Designing a minibinder against RfaH

The surface that the binder covers on RfaH, a transcription and translation regulator from Zooshikellaceae, is built from strands, neighboring loops and one face of a helix. It offers leucine, isoleucine and aromatic side chains alongside polar groups that can form hydrogen bonds. All structures and binding outcomes described here come from computation, not measurement.

Target sequence: MWYLLKTKPREEGRAVTHLENQNFTVYCPWIDKLDKTGKIKKEPLFPGYVFLNNERVEGINYTKVRSTRGVANFVRFGINHAQASDDLIERIKRQEALLCAEPKAKFKINQLVEFKEGPFKYLQGIYLNKSGDERCIILLNFLSRSQKVLVPEEEIQAV

Starting binder, 63 residues: SDEDLESMSLQDLRVLYEKYVARLADKMGVSPDTIRAMGVDVNDKESVIGHIRFLMDFYEALN

Folding the sequences together gives this model.
Amino acid sequence: MWYLLKTKPREEGRAVTHLENQNFTVYCPWIDKLDKTGKIKKEPLFPGYVFLNNERVEGINYTKVRSTRGVANFVRFGINHAQASDDLIERIKRQEALLCAEPKAKFKINQLVEFKEGPFKYLQGIYLNKSGDERCIILLNFLSRSQKVLVPEEEIQAV
Amino acid sequence: SDEDLESMSLQDLRVLYEKYVARLADKMGVSPDTIRAMGVDVNDKESVIGHIRFLMDFYEALN
Repeated sequence: MWYLLKTKPREEGRAVTHLENQNFTVYCPWIDKLDKTGKIKKEPLFPGYVFLNNERVEGINYTKVRSTRGVANFVRFGINHAQASDDLIERIKRQEALLCAEPKAKFKINQLVEFKEGPFKYLQGIYLNKSGDERCIILLNFLSRSQKVLVPEEEIQAV
Repeated sequence: SDEDLESMSLQDLRVLYEKYVARLADKMGVSPDTIRAMGVDVNDKESVIGHIRFLMDFYEALN
């Protein structure tokens, strides 16, 4: 089993380094993303999260983990510590390998998407293509009409 | 999105939670119980909201 840790903003690498220096076993998945110039940069797969193997986190070690540089706290779901099984961690590692081999475009042509913001919030549509750096064209059925709309990509999410 | 979660009823939150559990389990090739076993208490609104936020981030990162 693995605990889930919250890190300070953009300090995932710092947290991993300092936890490993204390001989904890930690895992932080990373992916390649394309920046706005088309260059590959590495980003955490889950910004602000790292996984800590619980084999060595019994007894008084909780305080030592929480005081580690870059670590904010253990994640809880209510009163329970968030934990991941070894099987889930192995599945995440498989996904990390796939995502690093193929840097991810945010959305695929013909993908079903949902609006999370804006005038079409909660409606669903079909992602047709990227239009510039921050916008996309969505095929939407609205008011009994099918139409193409140009919207910011930040207004949509995968279904 | 995650900004409206605190206004939802516990019953509606459980429905949304199971939606993300199913999506993530399918994407990862694991049983839904592998996802549910992460420490959620489905009778505790704060627990369910916390797990949904994590699942949303996780699912979006994989798509």

At the start, the binder's fourth helix lays Phe54 against target Leu4, Tyr49 and Phe77, and Phe58 against target Phe46 and Ile92. Binder Met28 rests on the target helix, while Met38, Gly39 and Ser47 form hydrogen bonds with a target loop. Each trial mutates the best design so far and is compared with it.

Trial 1 tests Tyr20→Trp, and the variant is predicted to bind worse. Tyr20, in the binder's second helix, only grazes target Gln157, and tryptophan finds no lasting partner. Binder Phe54 also loses contact with target Tyr49, so the larger ring may disturb packing elsewhere. The mutation is dropped.

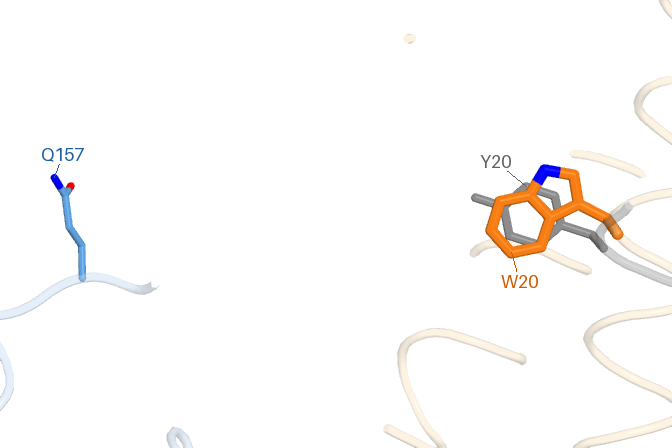
Tyr20→Trp beside target Gln157, with the old side chain in gray, the new one in orange and target residues in blue. Throughout, dashed lines are the polar contacts of just the one model drawn; the description keeps to bonds found in a majority of the models.

Trial 2 modifies the binder through Val48→Leu, and predicted affinity holds steady. Neither side chain at this fourth-helix position makes a stable contact with the target, which probably explains the indifference. Valine stays.

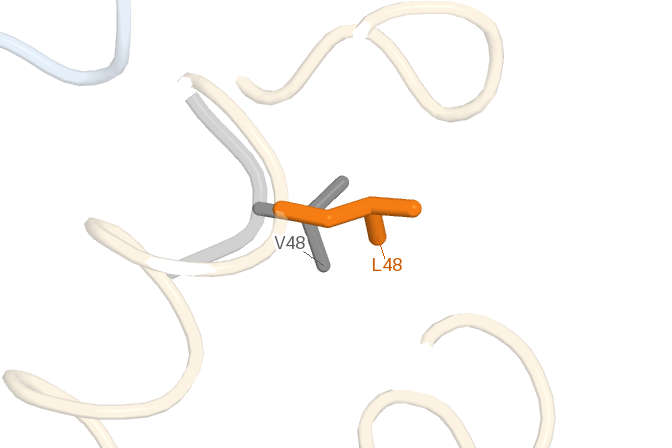
Val48→Leu, with no target residue near enough to be drawn.

Trial 3 pairs Met38→Gln with His51→Trp, and the best design so far is predicted to bind far better than this variant. Binder Met38 had lain against target Gln83 and Leu88, sharing a backbone hydrogen bond with Gln83, while His51 had rested on target Phe77. The variant cannot be placed reliably on the target. A polar amide may suit Leu88 poorly, or tryptophan may be too bulky, but the effects cannot be separated. Both are discarded.

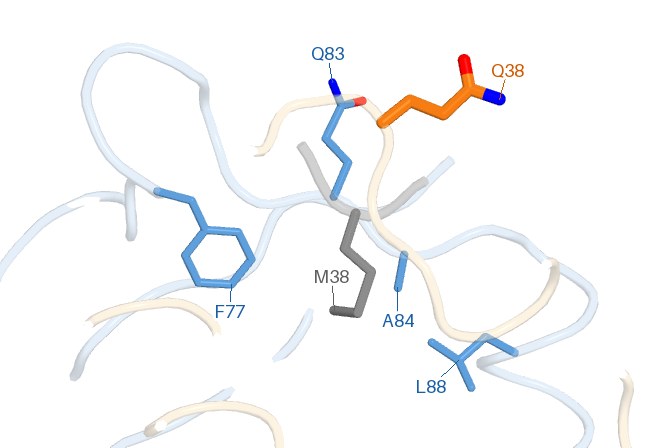
Met38→Gln, overlaid on the earlier design's pose, with target Phe77, Gln83, Ala84 and Leu88.

For Ser1→Glu with Lys27→Thr, in trial 4, the computed change in binding is a decrease. Binder position 1 has no regular contact before or after, and both residues at 27 merely brush target Gln95. The backbone hydrogen bond from nearby binder Gly29 to target Arg91 disappears, a possible cause of the decline. Neither mutation is kept.

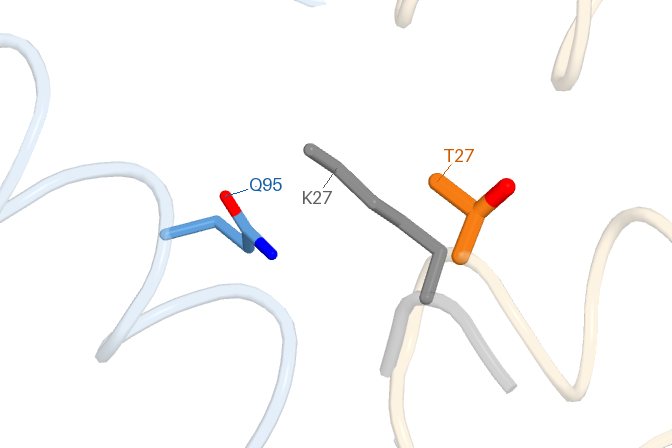
Lys27→Thr beside target Gln95.

Trial 5 combines Phe54→Met and Phe58→Gly, with a strongly unfavorable effect on predicted binding. Methionine still reaches target Leu4 and Tyr49 and exchanges Phe77 for Phe46, but glycine has no side chain to cover target Phe46 and Ile92. The binder shifts, losing its hydrogen bonds to target Asn80 and Phe77. Glycine probably leaves a cavity and may also destabilize the helix. The pair is rejected.

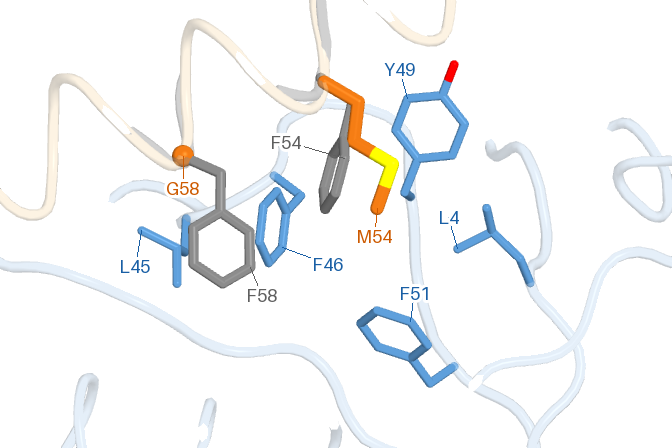
Phe54→Met and Phe58→Gly, with the old binder overlaid on the new pose, near target Leu4, Leu45, Phe46, Tyr49 and Phe51.

For the Ala61→Met variant of trial 6, modelled binding is essentially unchanged. Near the end of the fourth helix, alanine touches target Leu45 and Phe46 and makes a backbone hydrogen bond to target Lys104. Methionine keeps Phe46 and trades the others for Pro47 and Tyr49. Gains and losses appear to cancel, and alanine remains.

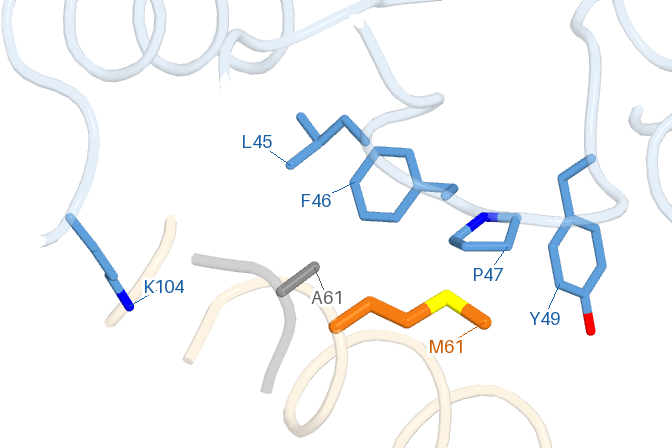
Ala61→Met among target Leu45, Phe46, Pro47, Tyr49 and Lys104.

Trial 7 introduces Ser47→Thr and Phe58→Ile, and predicted affinity falls steeply. Binder Ser47 had hydrogen-bonded to the backbone of target Phe77, and Phe58 had covered target Phe46 and Ile92. No dependable bound arrangement emerges for the variant. Both replacements branch close to the backbone, which can fit awkwardly in a helix, and either could be responsible. Neither is retained.

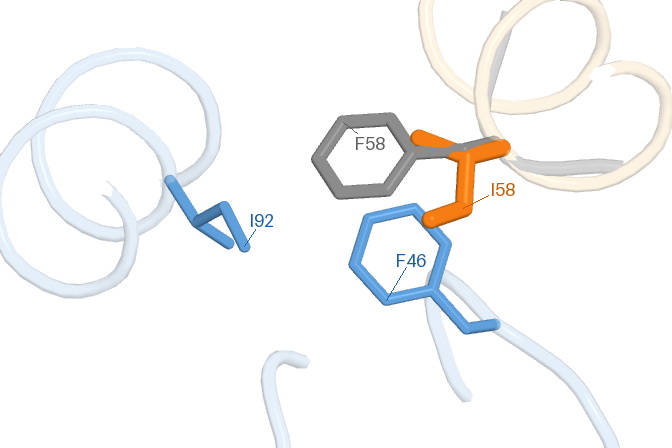
Phe58→Ile with target Phe46 and Ile92.

Trial 8 sets Glu60→Trp against the best design so far, and neither is predicted to be the better binder. The fourth-helix glutamate scarcely reaches target Gln157, and tryptophan makes no persistent contact. Binder Ile35 picks up target Leu88, without evident benefit. Glutamate stays.

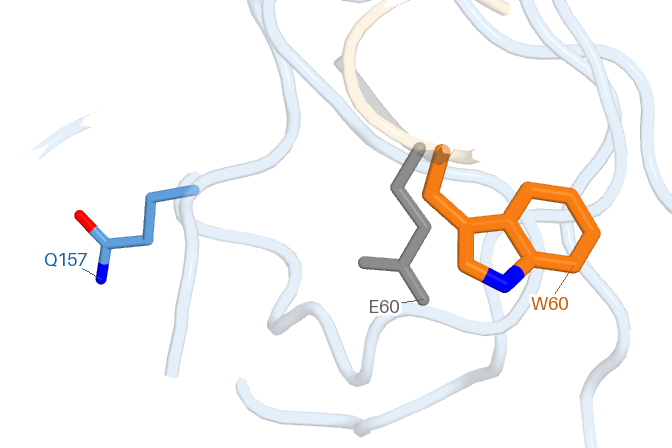
Glu60→Trp near target Gln157.

For Asp57→Arg with Tyr59→Val, in trial 9, the computed change in binding is a large decrease. Aspartate had only skimmed target Tyr49. Arginine lies against it and forms a hydrogen bond, but brings a positive charge close to target Lys6. Valine gives up the tyrosine's packing and hydrogen bond with target Val159, and binder Leu62 loses target Leu45. Repulsion and lost contacts may both contribute, and the pair is set aside.

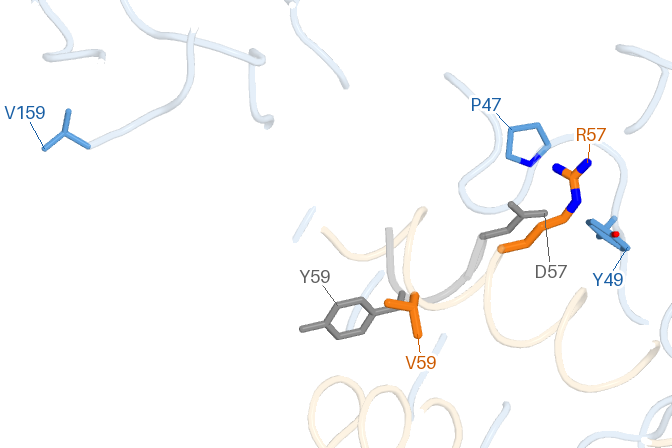
Asp57→Arg and Tyr59→Val with target Pro47, Tyr49 and Val159.

Trial 10 joins Phe54→Leu to Phe58→Ile, and the predicted effect on binding is highly unfavorable. Leucine holds target Leu4 and Phe77 but loses Tyr49, while isoleucine holds Phe46 but loses Ile92. The binder's Gly29 hydrogen bond and its Leu62 contact with target Leu45 also vanish. Both replacements are hydrophobic, so shape and reach seem to matter as well. Neither is adopted.

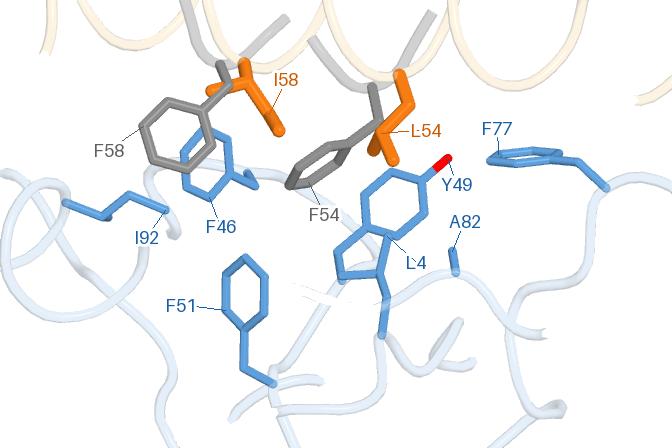
Phe54→Leu and Phe58→Ile among target Leu4, Phe46, Tyr49, Phe51, Phe77, Ala82 and Ile92.

The His51→Phe variant of trial 11 is predicted to bind better. Both rings rest on target Phe77, but phenylalanine has no polar nitrogens to strip of water, which plausibly suits this nonpolar partner. Nearby, binder Phe58 exchanges target Ile92 for Tyr49 and the target's own Phe51, and binder Phe54 releases Tyr49. This variant becomes the best design so far.

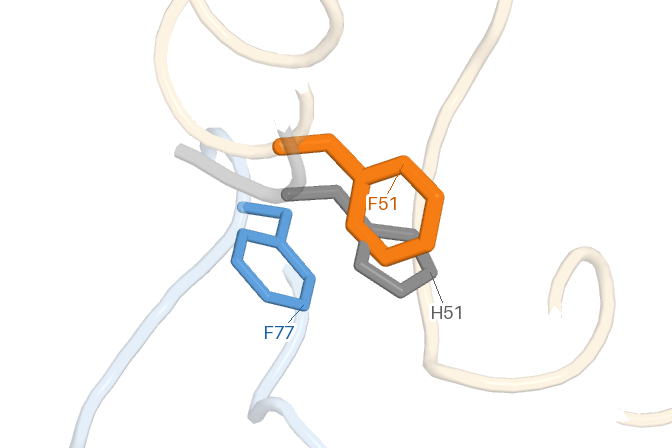
His51→Phe against target Phe77.

Trial 12 alters the second helix through Met28→Leu, and predicted affinity rises. Methionine contacts target Arg91, Ile92 and Gln95, whereas leucine here contacts only the first two, so added contacts do not explain the gain. The less flexible leucine may fit the target helix with a smaller loss of freedom. It is carried forward with binder Phe51.

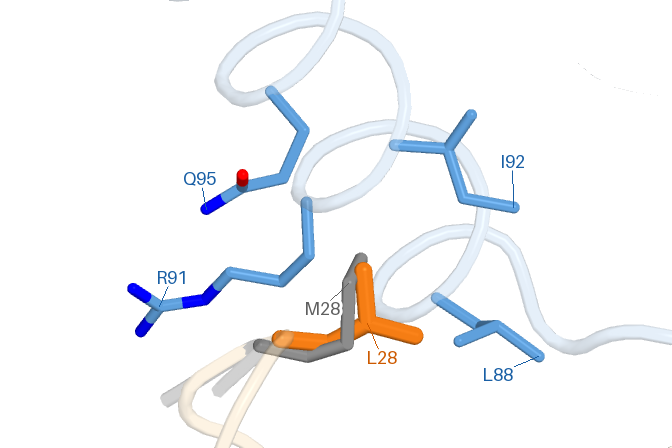
Met28→Leu with target Leu88, Arg91, Ile92 and Gln95.

Trial 13 compares Asp57→Glu with the best design so far, and the prediction favors neither. Aspartate by now hydrogen-bonds to target Tyr49. Glutamate preserves that bond and the negative charge, and its extra packing against the ring brings no clear advantage. Aspartate is retained.

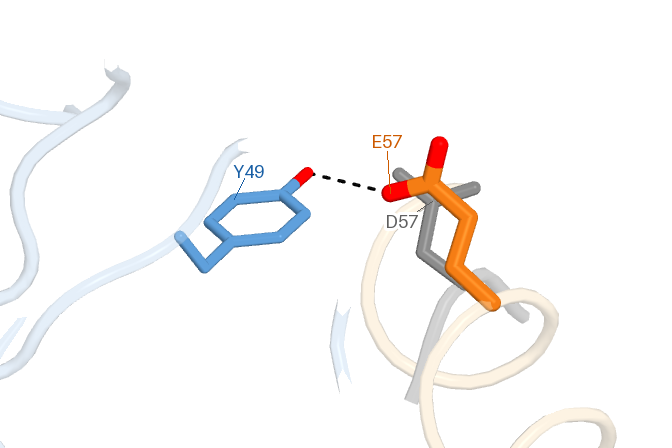
Asp57→Glu beside target Tyr49.

For Arg23→His, in trial 14, computed binding decreases. The second-helix arginine has no settled target contact, while histidine meets target Gly118 and Pro119. The binder moves, and its Phe58 leaves target Tyr49 and Phe51 for Ile92, while its Phe54 regains Tyr49. The new peripheral contact may come at the expense of the central fit. Arginine stays.

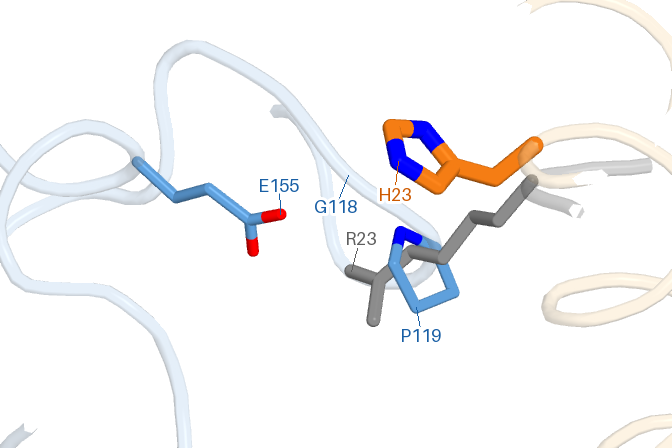
Arg23→His, with the old binder overlaid on the new pose, near target Gly118, Pro119 and Glu155.

Trial 15 brings together Phe58→Asn and Leu62→Gln, and the modelled effect on binding is severely unfavorable. Asparagine keeps target Phe46 and hydrogen-bonds to the backbone of target Leu45, but loses target Tyr49 and Phe51. Leu62 had nestled against target Leu45, Phe46 and Gln95, whereas glutamine hardly reaches Lys33 and Leu45. The binder shifts, and two polar amides seem a poor cover for this oily patch. Both are discarded.

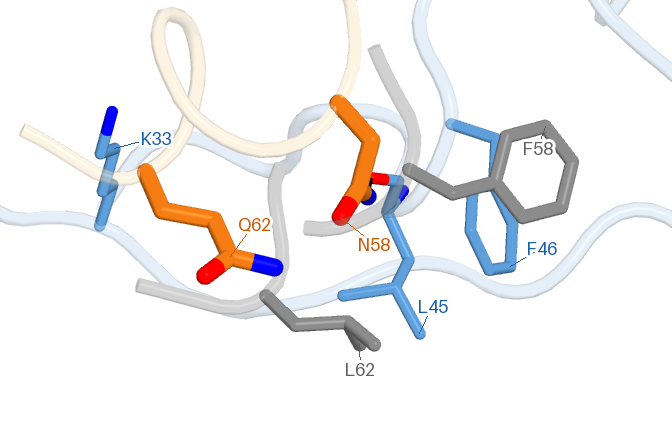
Phe58→Asn and Leu62→Gln, with the old binder overlaid on the new pose, near target Lys33, Leu45 and Phe46.

Trial 16 makes Tyr17→Ser and Phe54→Val, and the variant is predicted to bind better. Binder position 17 has no sustained target contact in either form. Valine keeps target Leu4 and Phe77 and adds Tyr49, while binder Thr34 and Ile35 settle onto target Leu88 and Ser47 onto Phe77. A smaller side chain may let the binder sit closer, though neither mutation can be credited alone. Unlike the earlier replacements at 54, this one leaves Phe58 intact. Both mutations are carried forward.

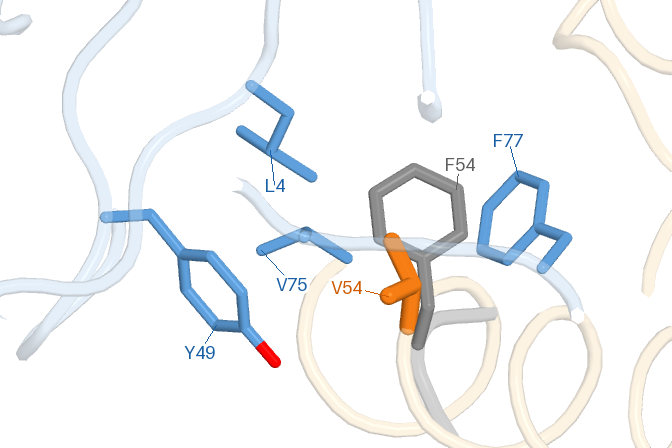
Phe54→Val among target Leu4, Tyr49, Val75 and Phe77.

Trial 17 applies Lys27→Val and Ala37→Lys, and predicted affinity stays about level. Binder position 27 hydrogen-bonds to target Gln95 through its backbone, which valine can do equally well. Both residues at binder position 37 make only glancing contact with target Gln83. Neither mutation is kept.

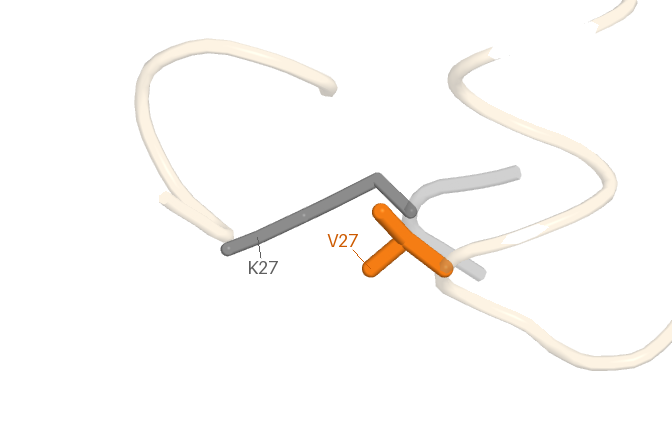
Lys27→Val, with no target residue close enough to appear.

The best design overall is that of trial 16, carrying Tyr17→Ser, Met28→Leu, His51→Phe and Phe54→Val. Its interface is modelled with confidence, and it is predicted to bind far better than the starting binder.

Final sequence: SDEDLESMSLQDLRVLSEKYVARLADKLGVSPDTIRAMGVDVNDKESVIGFIRVLMDFYEALN

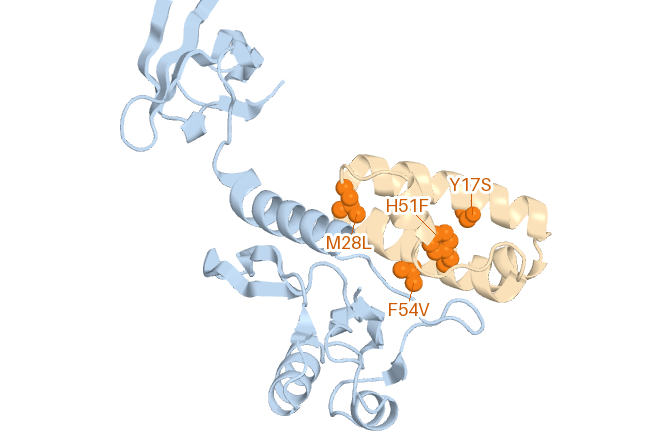
The final complex, with the target in pale blue, the binder in pale orange and side chains that differ from the start as orange spheres.

The predictions favor a closely fitted nonpolar face on the binder's fourth helix. Phe58 sits at its center, covering target Leu4, Phe46, Tyr49 and Phe51. Every variant that replaces it fares far worse, although each also carries a second mutation. Around it, the favored design has phenylalanine at 51 against target Phe77, compact valine at 54, and leucine at 62 against target Leu45 and Phe46. On the second helix, leucine at 28 is preferred to methionine beside target Arg91 and Ile92.

The predictions also favor keeping binder Met38, Gly39 and Ser47, which hydrogen-bond to target Gln83, Asn80 and Phe77, and an acidic residue at 57 beside target Tyr49. They argue for caution with small or polar replacements at 58 and 62, positive charge near target Lys6, loss of binder Tyr59, and added bulk or new contacts at the margins, which bring no predicted gain in these trials.